Our target is a bacterial DUF995 domain-containing protein: MALSLEDLHVEDGDEVAVEHIPTALTAASLAYDDGATQRFESGGDTTYVEHGRPTRGEWYLDDDGRFWSFWPPSYRACYDLRWIVKDGKVVGLSFIEVGRQSRFDGRYQ

We start from a 64-residue minibinder: GKEEKREKIKELYRFMNDNMGLSKLKKEMFESALEALEEGEEEKHDEIINFLRQYGIEYFELLQ

Modelled complex:
């Protein structure tokens, strides 16, 4: 049964459960605070756009269910994903890098 | 040496950030390149830095 974002009952800052990660990522393009955007596709492709220029990469879940991005030729990062909820609605995702603690807050377009 | 490479990374970062602005993704790539240098992973360091240099070159070519 396909899960819709509208059916989720989550609070702001809640961790995105592993079974929901693909749906959360692919629901819509995300816009970040610095003006960049990113689209995730169900086949494992992702495109990050800045200054009108795309950077193409890949995303996947590892065997332990952790979310990774890969940006050729050699940059990989692992993130914890959390919901962004406003007025009772899921409005985006927060990506928190494991280790360096870098953070992307993206709002669905 | 390593110190010279470290200074070159910082110079490239400042140049690109001041002249084109860097997204958070590209800033993370710079940090990864510096980390690779500090850990002795020279091939990874070189690959990331070459990508960032080429990205910068292509950006400025579009301004012509």
């Amino acid at each position: 049964m396909a899960l819709s974002l509208e059916d989720l009952h989550v609070e702001d800052g809640d961790e995105v459960a592993v079974e929901h990660i693909p749906t959360a990522l692919t629901a819509a393009s995300l816009a970040y605070d610095d003006g960049a955007t990113q689209r995730f596709e169900s086949g494992g492709d992702t495109t990050y756009v800045e200054h009108g220029r795309p950077t193409r990469g890949e995303w996947y879940l590892d065997d332990d269910g952790r979310f990774w991005s890969f940006w050729p030729p050699s940059y990989r990062a692992c993130y914890d994903l959390r919901w962004i909820v406003k007025d009772g609605k899921v409005v985006g995702l927060s990506f928190i890098e494991v280790g360096r603690q870098s953070r992307f807050d993206g709002r669905y377009q | 040496g390593k110190e010279e490479k470290r200074e070159k990374i910082k110079e490239l970062y400042r140049f690109m950030n001041d002249n084109m602005g860097l997204s958070k993704l590209k800033k993370e790539m710079f940090e990864s390149a510096l980390e690779a240098l500090e850990e002795g992973e020279e091939e990874k360091h070189d690959e990331i830095i070459n990508f960032l240099r080429q990205y910068g070159i292509e950006y400025f070519e579009l301004l012509q």

The site lies mostly on the target's strands. It offers the aromatic rings of Y48, W71, Y75 and F104, along with charged residues such as E50, R53 and E97. The binder meets it mainly with helix 2, the loop leading into that helix, and helix 3.

All the structures and binding effects here are computed rather than measured. In each round, we compare a variant with the parent sequence, meaning the best design so far.

## Round 1: I48->Q + Y55->N

We begin on the binder's helix 3, where I48 grazes target S74 and Y55 rests against target E50. We examine predicted binding, and the result is a loss relative to the parent sequence, which we keep. The variant cannot be placed reliably. Two polar replacements may weaken packing, but we cannot separate their effects.

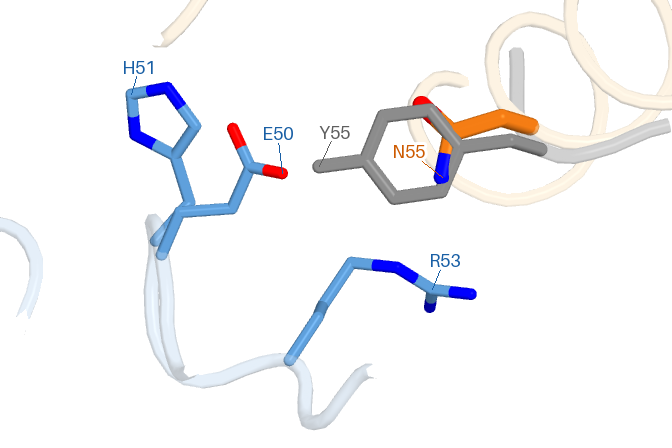
Y55->N beside target E50, H51 and R53, with the old side chain gray, the new one orange and target residues blue. In every panel, a dashed line is a polar contact in that particular model; the discussion ignores those that don't recur across predictions.

## Round 2: K26->P + M29->I

On helix 2, K26 forms a salt bridge with target E50 and a hydrogen bond with target T55, while M29 lies against target Y75. Predicted affinity decreases, so we drop the pair. There is no dependable structure to inspect. Proline removes the charge and tends to disturb helices, though either mutation could be responsible.

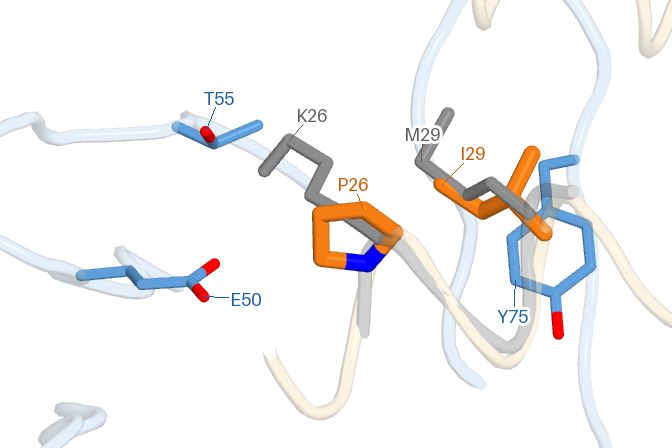
K26->P + M29->I with target E50, T55 and Y75.

## Round 3: M20->R + Y55->R

M20, on helix 1, makes a backbone hydrogen bond to target H51, and Y55 leans on target E50. The computed call on binding is unfavorable, and the parent sequence stays. The new pose is uncertain. Arginine might seem a natural partner for target E50, but target R53 is also nearby and could repel it.

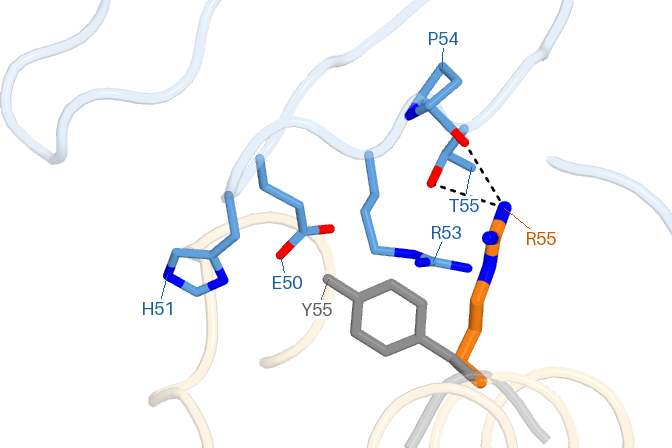
Y55->R with target E50, H51, R53, P54 and T55.

## Round 4: Y59->I + L62->V

Toward the end of helix 3, Y59 touches target H51 and L62 touches target R53. For modelled binding, the result is near parity with the parent sequence, which remains in place. We have no trustworthy view of the new contacts, but this end seems to tolerate smaller hydrophobic side chains.

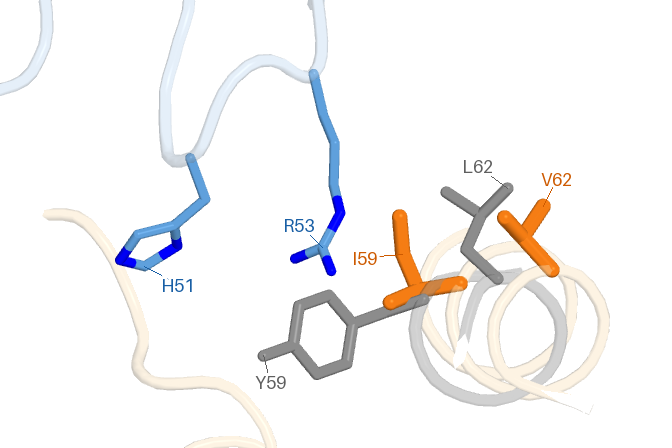
Y59->I + L62->V with target H51 and R53.

## Round 5: S23->T

In the binder's loop, S23 sits against target Y48 and E50, hydrogen bonding to the latter through both backbone and side chain. Predicted affinity increases greatly, and this variant becomes the parent sequence.

T23 keeps those bonds, adds one to target Y48, and nestles against target D34 and A36. New backbone hydrogen bonds also link binder G21 to target H51, and binder K24 and L25 to target Y48, although binder E28 loses its bond to target S102. Threonine retains the hydroxyl and adds a methyl group, which probably fills space and steadies the loop.

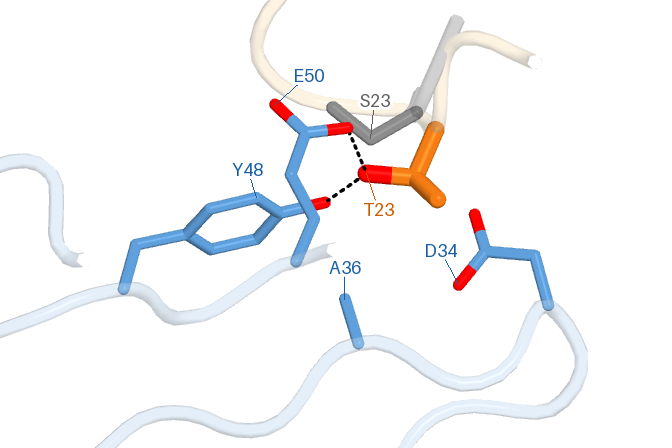
S23->T with target D34, A36, Y48 and E50.

## Round 6: L22->F

Next door in the loop, L22 only brushes target E50. The predicted effect on binding is unfavorable, so leucine stays. F22 makes no closer contact, and binder F51 comes away from target P73. Perhaps the ring shifts the binder without offering anything in return.

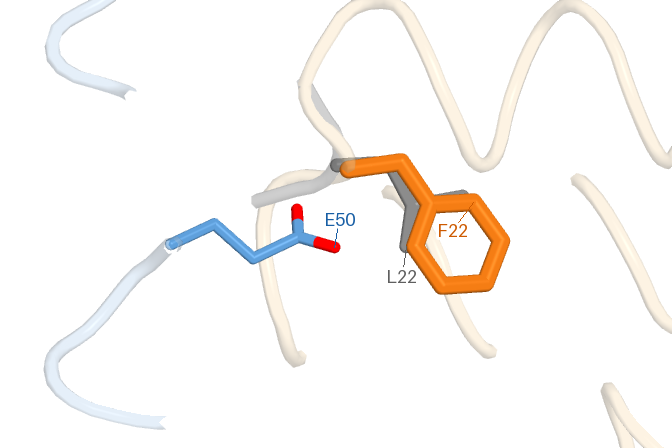
L22->F with target E50.

## Round 7: E31->D

E31, on helix 2, forms a salt bridge with target R100 but also lies near the negative charge of target E97. Computed binding comes out about level, and we keep the parent sequence. D31 hardly reaches target R100, while binder E28 regains its bond to target S102. Losing an attraction and a repulsion together may roughly cancel out.

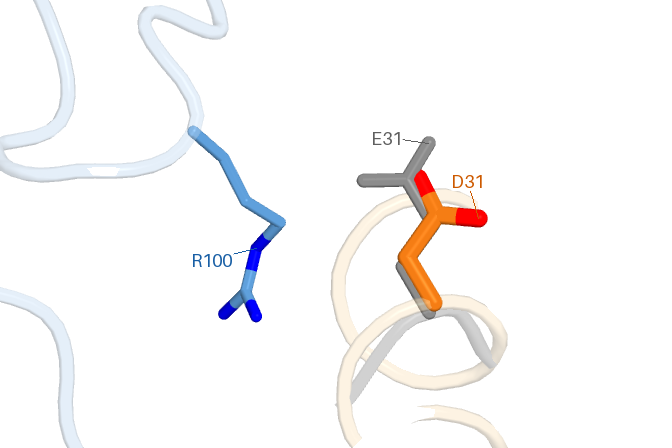
E31->D with target R100.

## Round 8: K44->Y

K44, on helix 3, makes only glancing contact with target S74. Expected affinity decreases sharply, and we leave the mutation behind. Y44 does settle against that serine, but binder M20 and T23 lose their backbone bonds to target H51 and E50, and T23 leaves target A36. The new contact seems to come at the cost of unseating the loop.

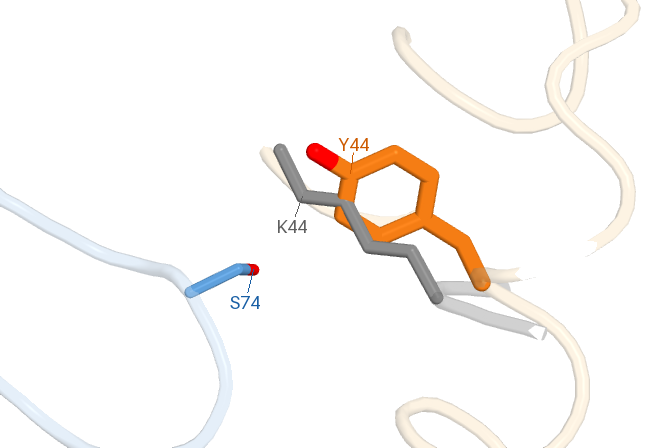
K44->Y with target S74, the old binder laid onto the new pose.

## Round 9: E28->Y

On helix 2, E28 hydrogen bonds to target Y75 and Y79, touches target F104, and sits near the like-charged target E97. The computed verdict on binding is unfavorable, so the parent sequence stands. Y28 lies against target S102 and F104 and bonds to the backbone of target R103. Removing the repulsion apparently does not make up for the added bulk or the lost bonds.

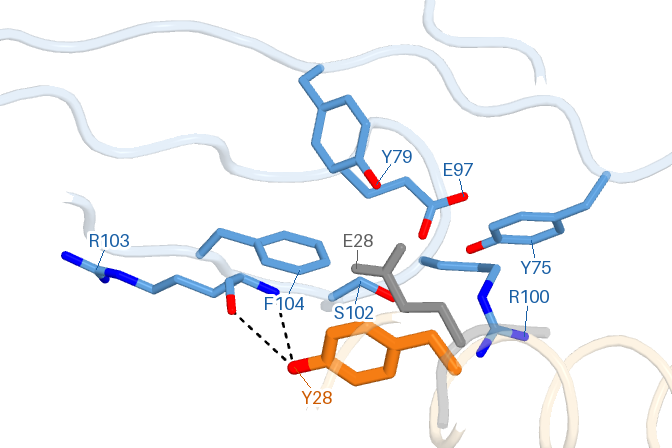
E28->Y with target Y75, Y79, E97, R100, S102, R103 and F104.

## Round 10: M29->I

Now we see this mutation alone, with binder M29 resting against target W71 and Y75. The result for predicted binding is a large loss, and methionine stays. No reliable pose emerges. A flexible methionine may fit against these rings in a way that the shorter, branched isoleucine cannot.

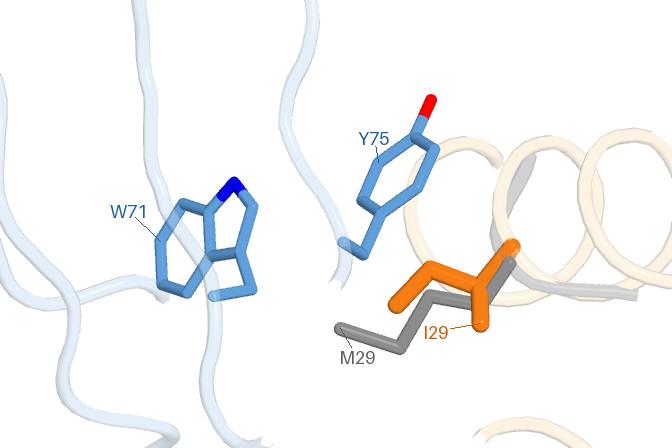
M29->I with target W71 and Y75.

## Round 11: S32->Y + L62->S

S32, on helix 2, touches target Y75, and L62, on helix 3, touches target R53. Modelled affinity increases, and both mutations enter the parent sequence. Y32 maintains the contact with target Y75, while S62 scarcely meets target R53. Binder K26 now rests on target T55, and binder E28 bonds to target S102 again. Aromatic packing is a plausible explanation, but neither mutation is tested alone.

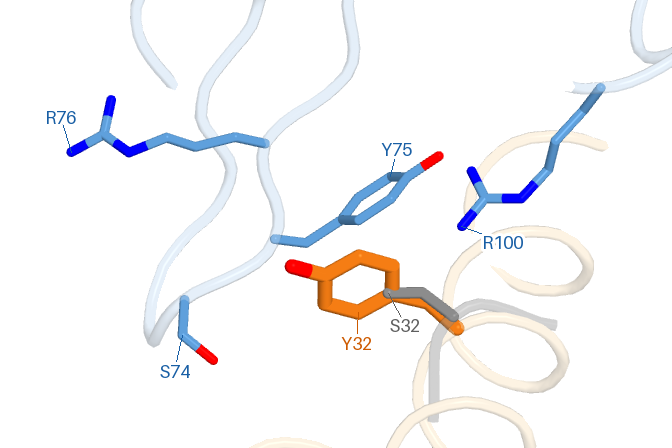
S32->Y with target S74, Y75, R76 and R100.

## Round 12: E28->D

Binder E28 now hydrogen bonds to target Y75, Y79 and S102, and lies against target Y75 and F104. The predicted call on binding is favorable, and we carry D28 forward.

Of those bonds, aspartate keeps only the one to target S102, and it remains near target E97. Meanwhile, binder Y32 reaches target R100. The contacts alone do not explain the gain, though a shorter side chain may let helix 2 sit more comfortably.

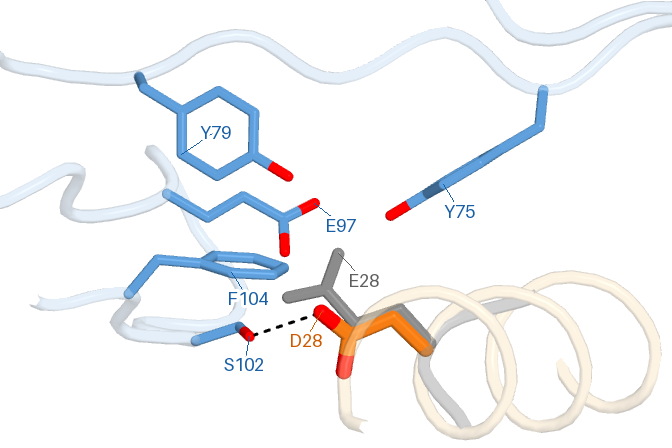
E28->D with target Y75, Y79, E97, S102 and F104.

## Round 13: D28->H + S62->Y

Binder D28 bonds to target S102, and S62 just skims target R53. Computed binding shows a large loss, so neither mutation is kept. H28 meets target Y75 and F104 but gives up the hydrogen bond, and Y62 remains peripheral. Binder K24 and Y32 lose their packing against target R103 and R100, respectively. The histidine may crowd helix 2, although the tyrosine could contribute too.

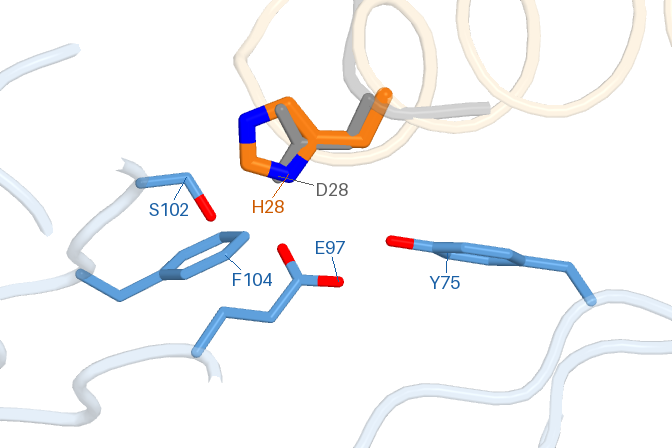
D28->H with target Y75, E97, S102 and F104.

## Round 14: D28->E + Y59->D

We start again from D28 bonded to target S102, with Y59 lying across target H51 and R53. Predicted affinity decreases steeply, and the parent sequence is unchanged. E28 trades its bond for ones to target Y75 and Y79, and D59 forms a salt bridge with target R53. Binder K24, K26 and Y32 all lose some packing. Reversing round 12 probably explains part of the drop, and removing the ring at 59 may add to it.

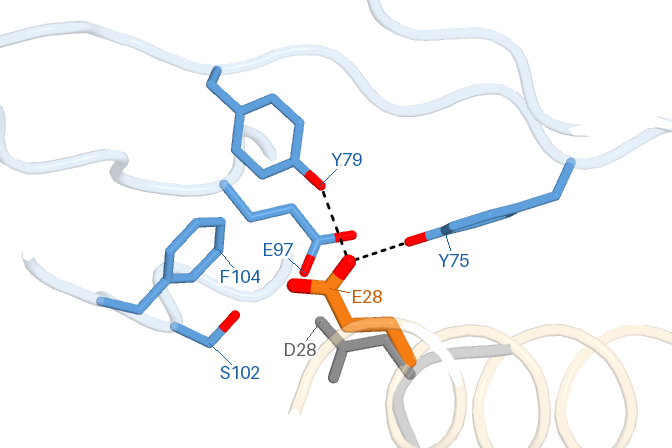
D28->E with target Y75, Y79, E97, S102 and F104.

## Round 15: L25->Y

L25, on helix 2, sits among target Y48, W71 and Y75, with a backbone bond to the first. The modelled effect on binding is strongly unfavorable, and we retain leucine. Y25 reaches target F104 and hydrogen bonds to target W71, but binder positions 24 and 25 both lose their backbone bonds to target Y48. The larger side chain probably pries this segment away.

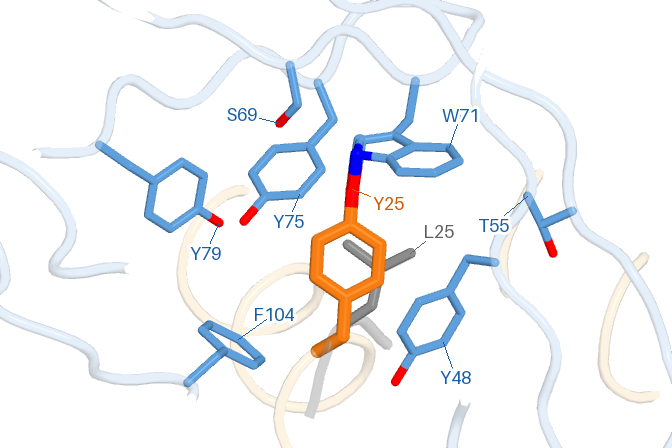
L25->Y with target Y48, T55, S69, W71, Y75, Y79 and F104.

## Round 16: F51->W

On helix 3, F51 rests on target P73. Predicted binding is roughly at parity with the parent sequence, so phenylalanine stays. W51 keeps the proline contact and also touches target T55, suggesting that either ring serves here.

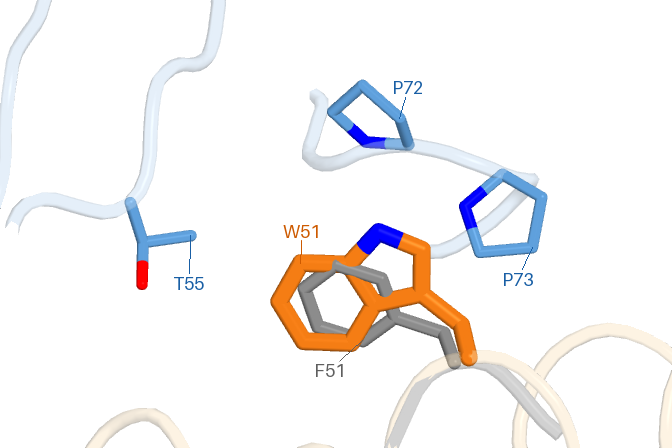
F51->W with target T55, P72 and P73.

## What the predictions favor

The best design comes from round 12. It carries S23->T + E28->D + S32->Y + L62->S and is predicted to bind far better than the start: GKEEKREKIKELYRFMNDNMGLTKLKKDMFEYALEALEEGEEEKHDEIINFLRQYGIEYFESLQ

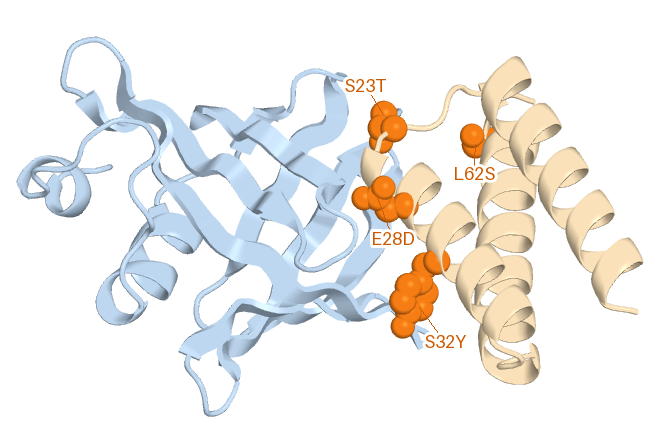
The whole final complex, with the target pale blue, the binder pale orange and side chains that differ from the start as orange spheres.

So what does this target want? Above all, the predictions favor a binder whose segment from 20 to 25 lies close enough to make backbone hydrogen bonds with target D34, Y48, E50 and H51. Threonine at 23 suits that arrangement. Along helix 2, they favor leucine at 25 and methionine at 29 against the target's aromatic rings, and a short aspartate at 28 beside target S102. The best design also has K26 paired with target E50, and Y32 against target Y75 and R100, although neither position is tested alone.

Helix 3 appears more tolerant in places. Either phenylalanine or tryptophan fits at 51, and smaller hydrophobic residues pass at 59 and 62. Paired mutations that put polar or charged residues at 55 or 59, however, fare worse.

What the predictions discourage is isoleucine at 29 and bulky rings at binder positions 22, 25, 28 and 44. An added contact seems to be worth little here if it costs the backbone bonds around the loop.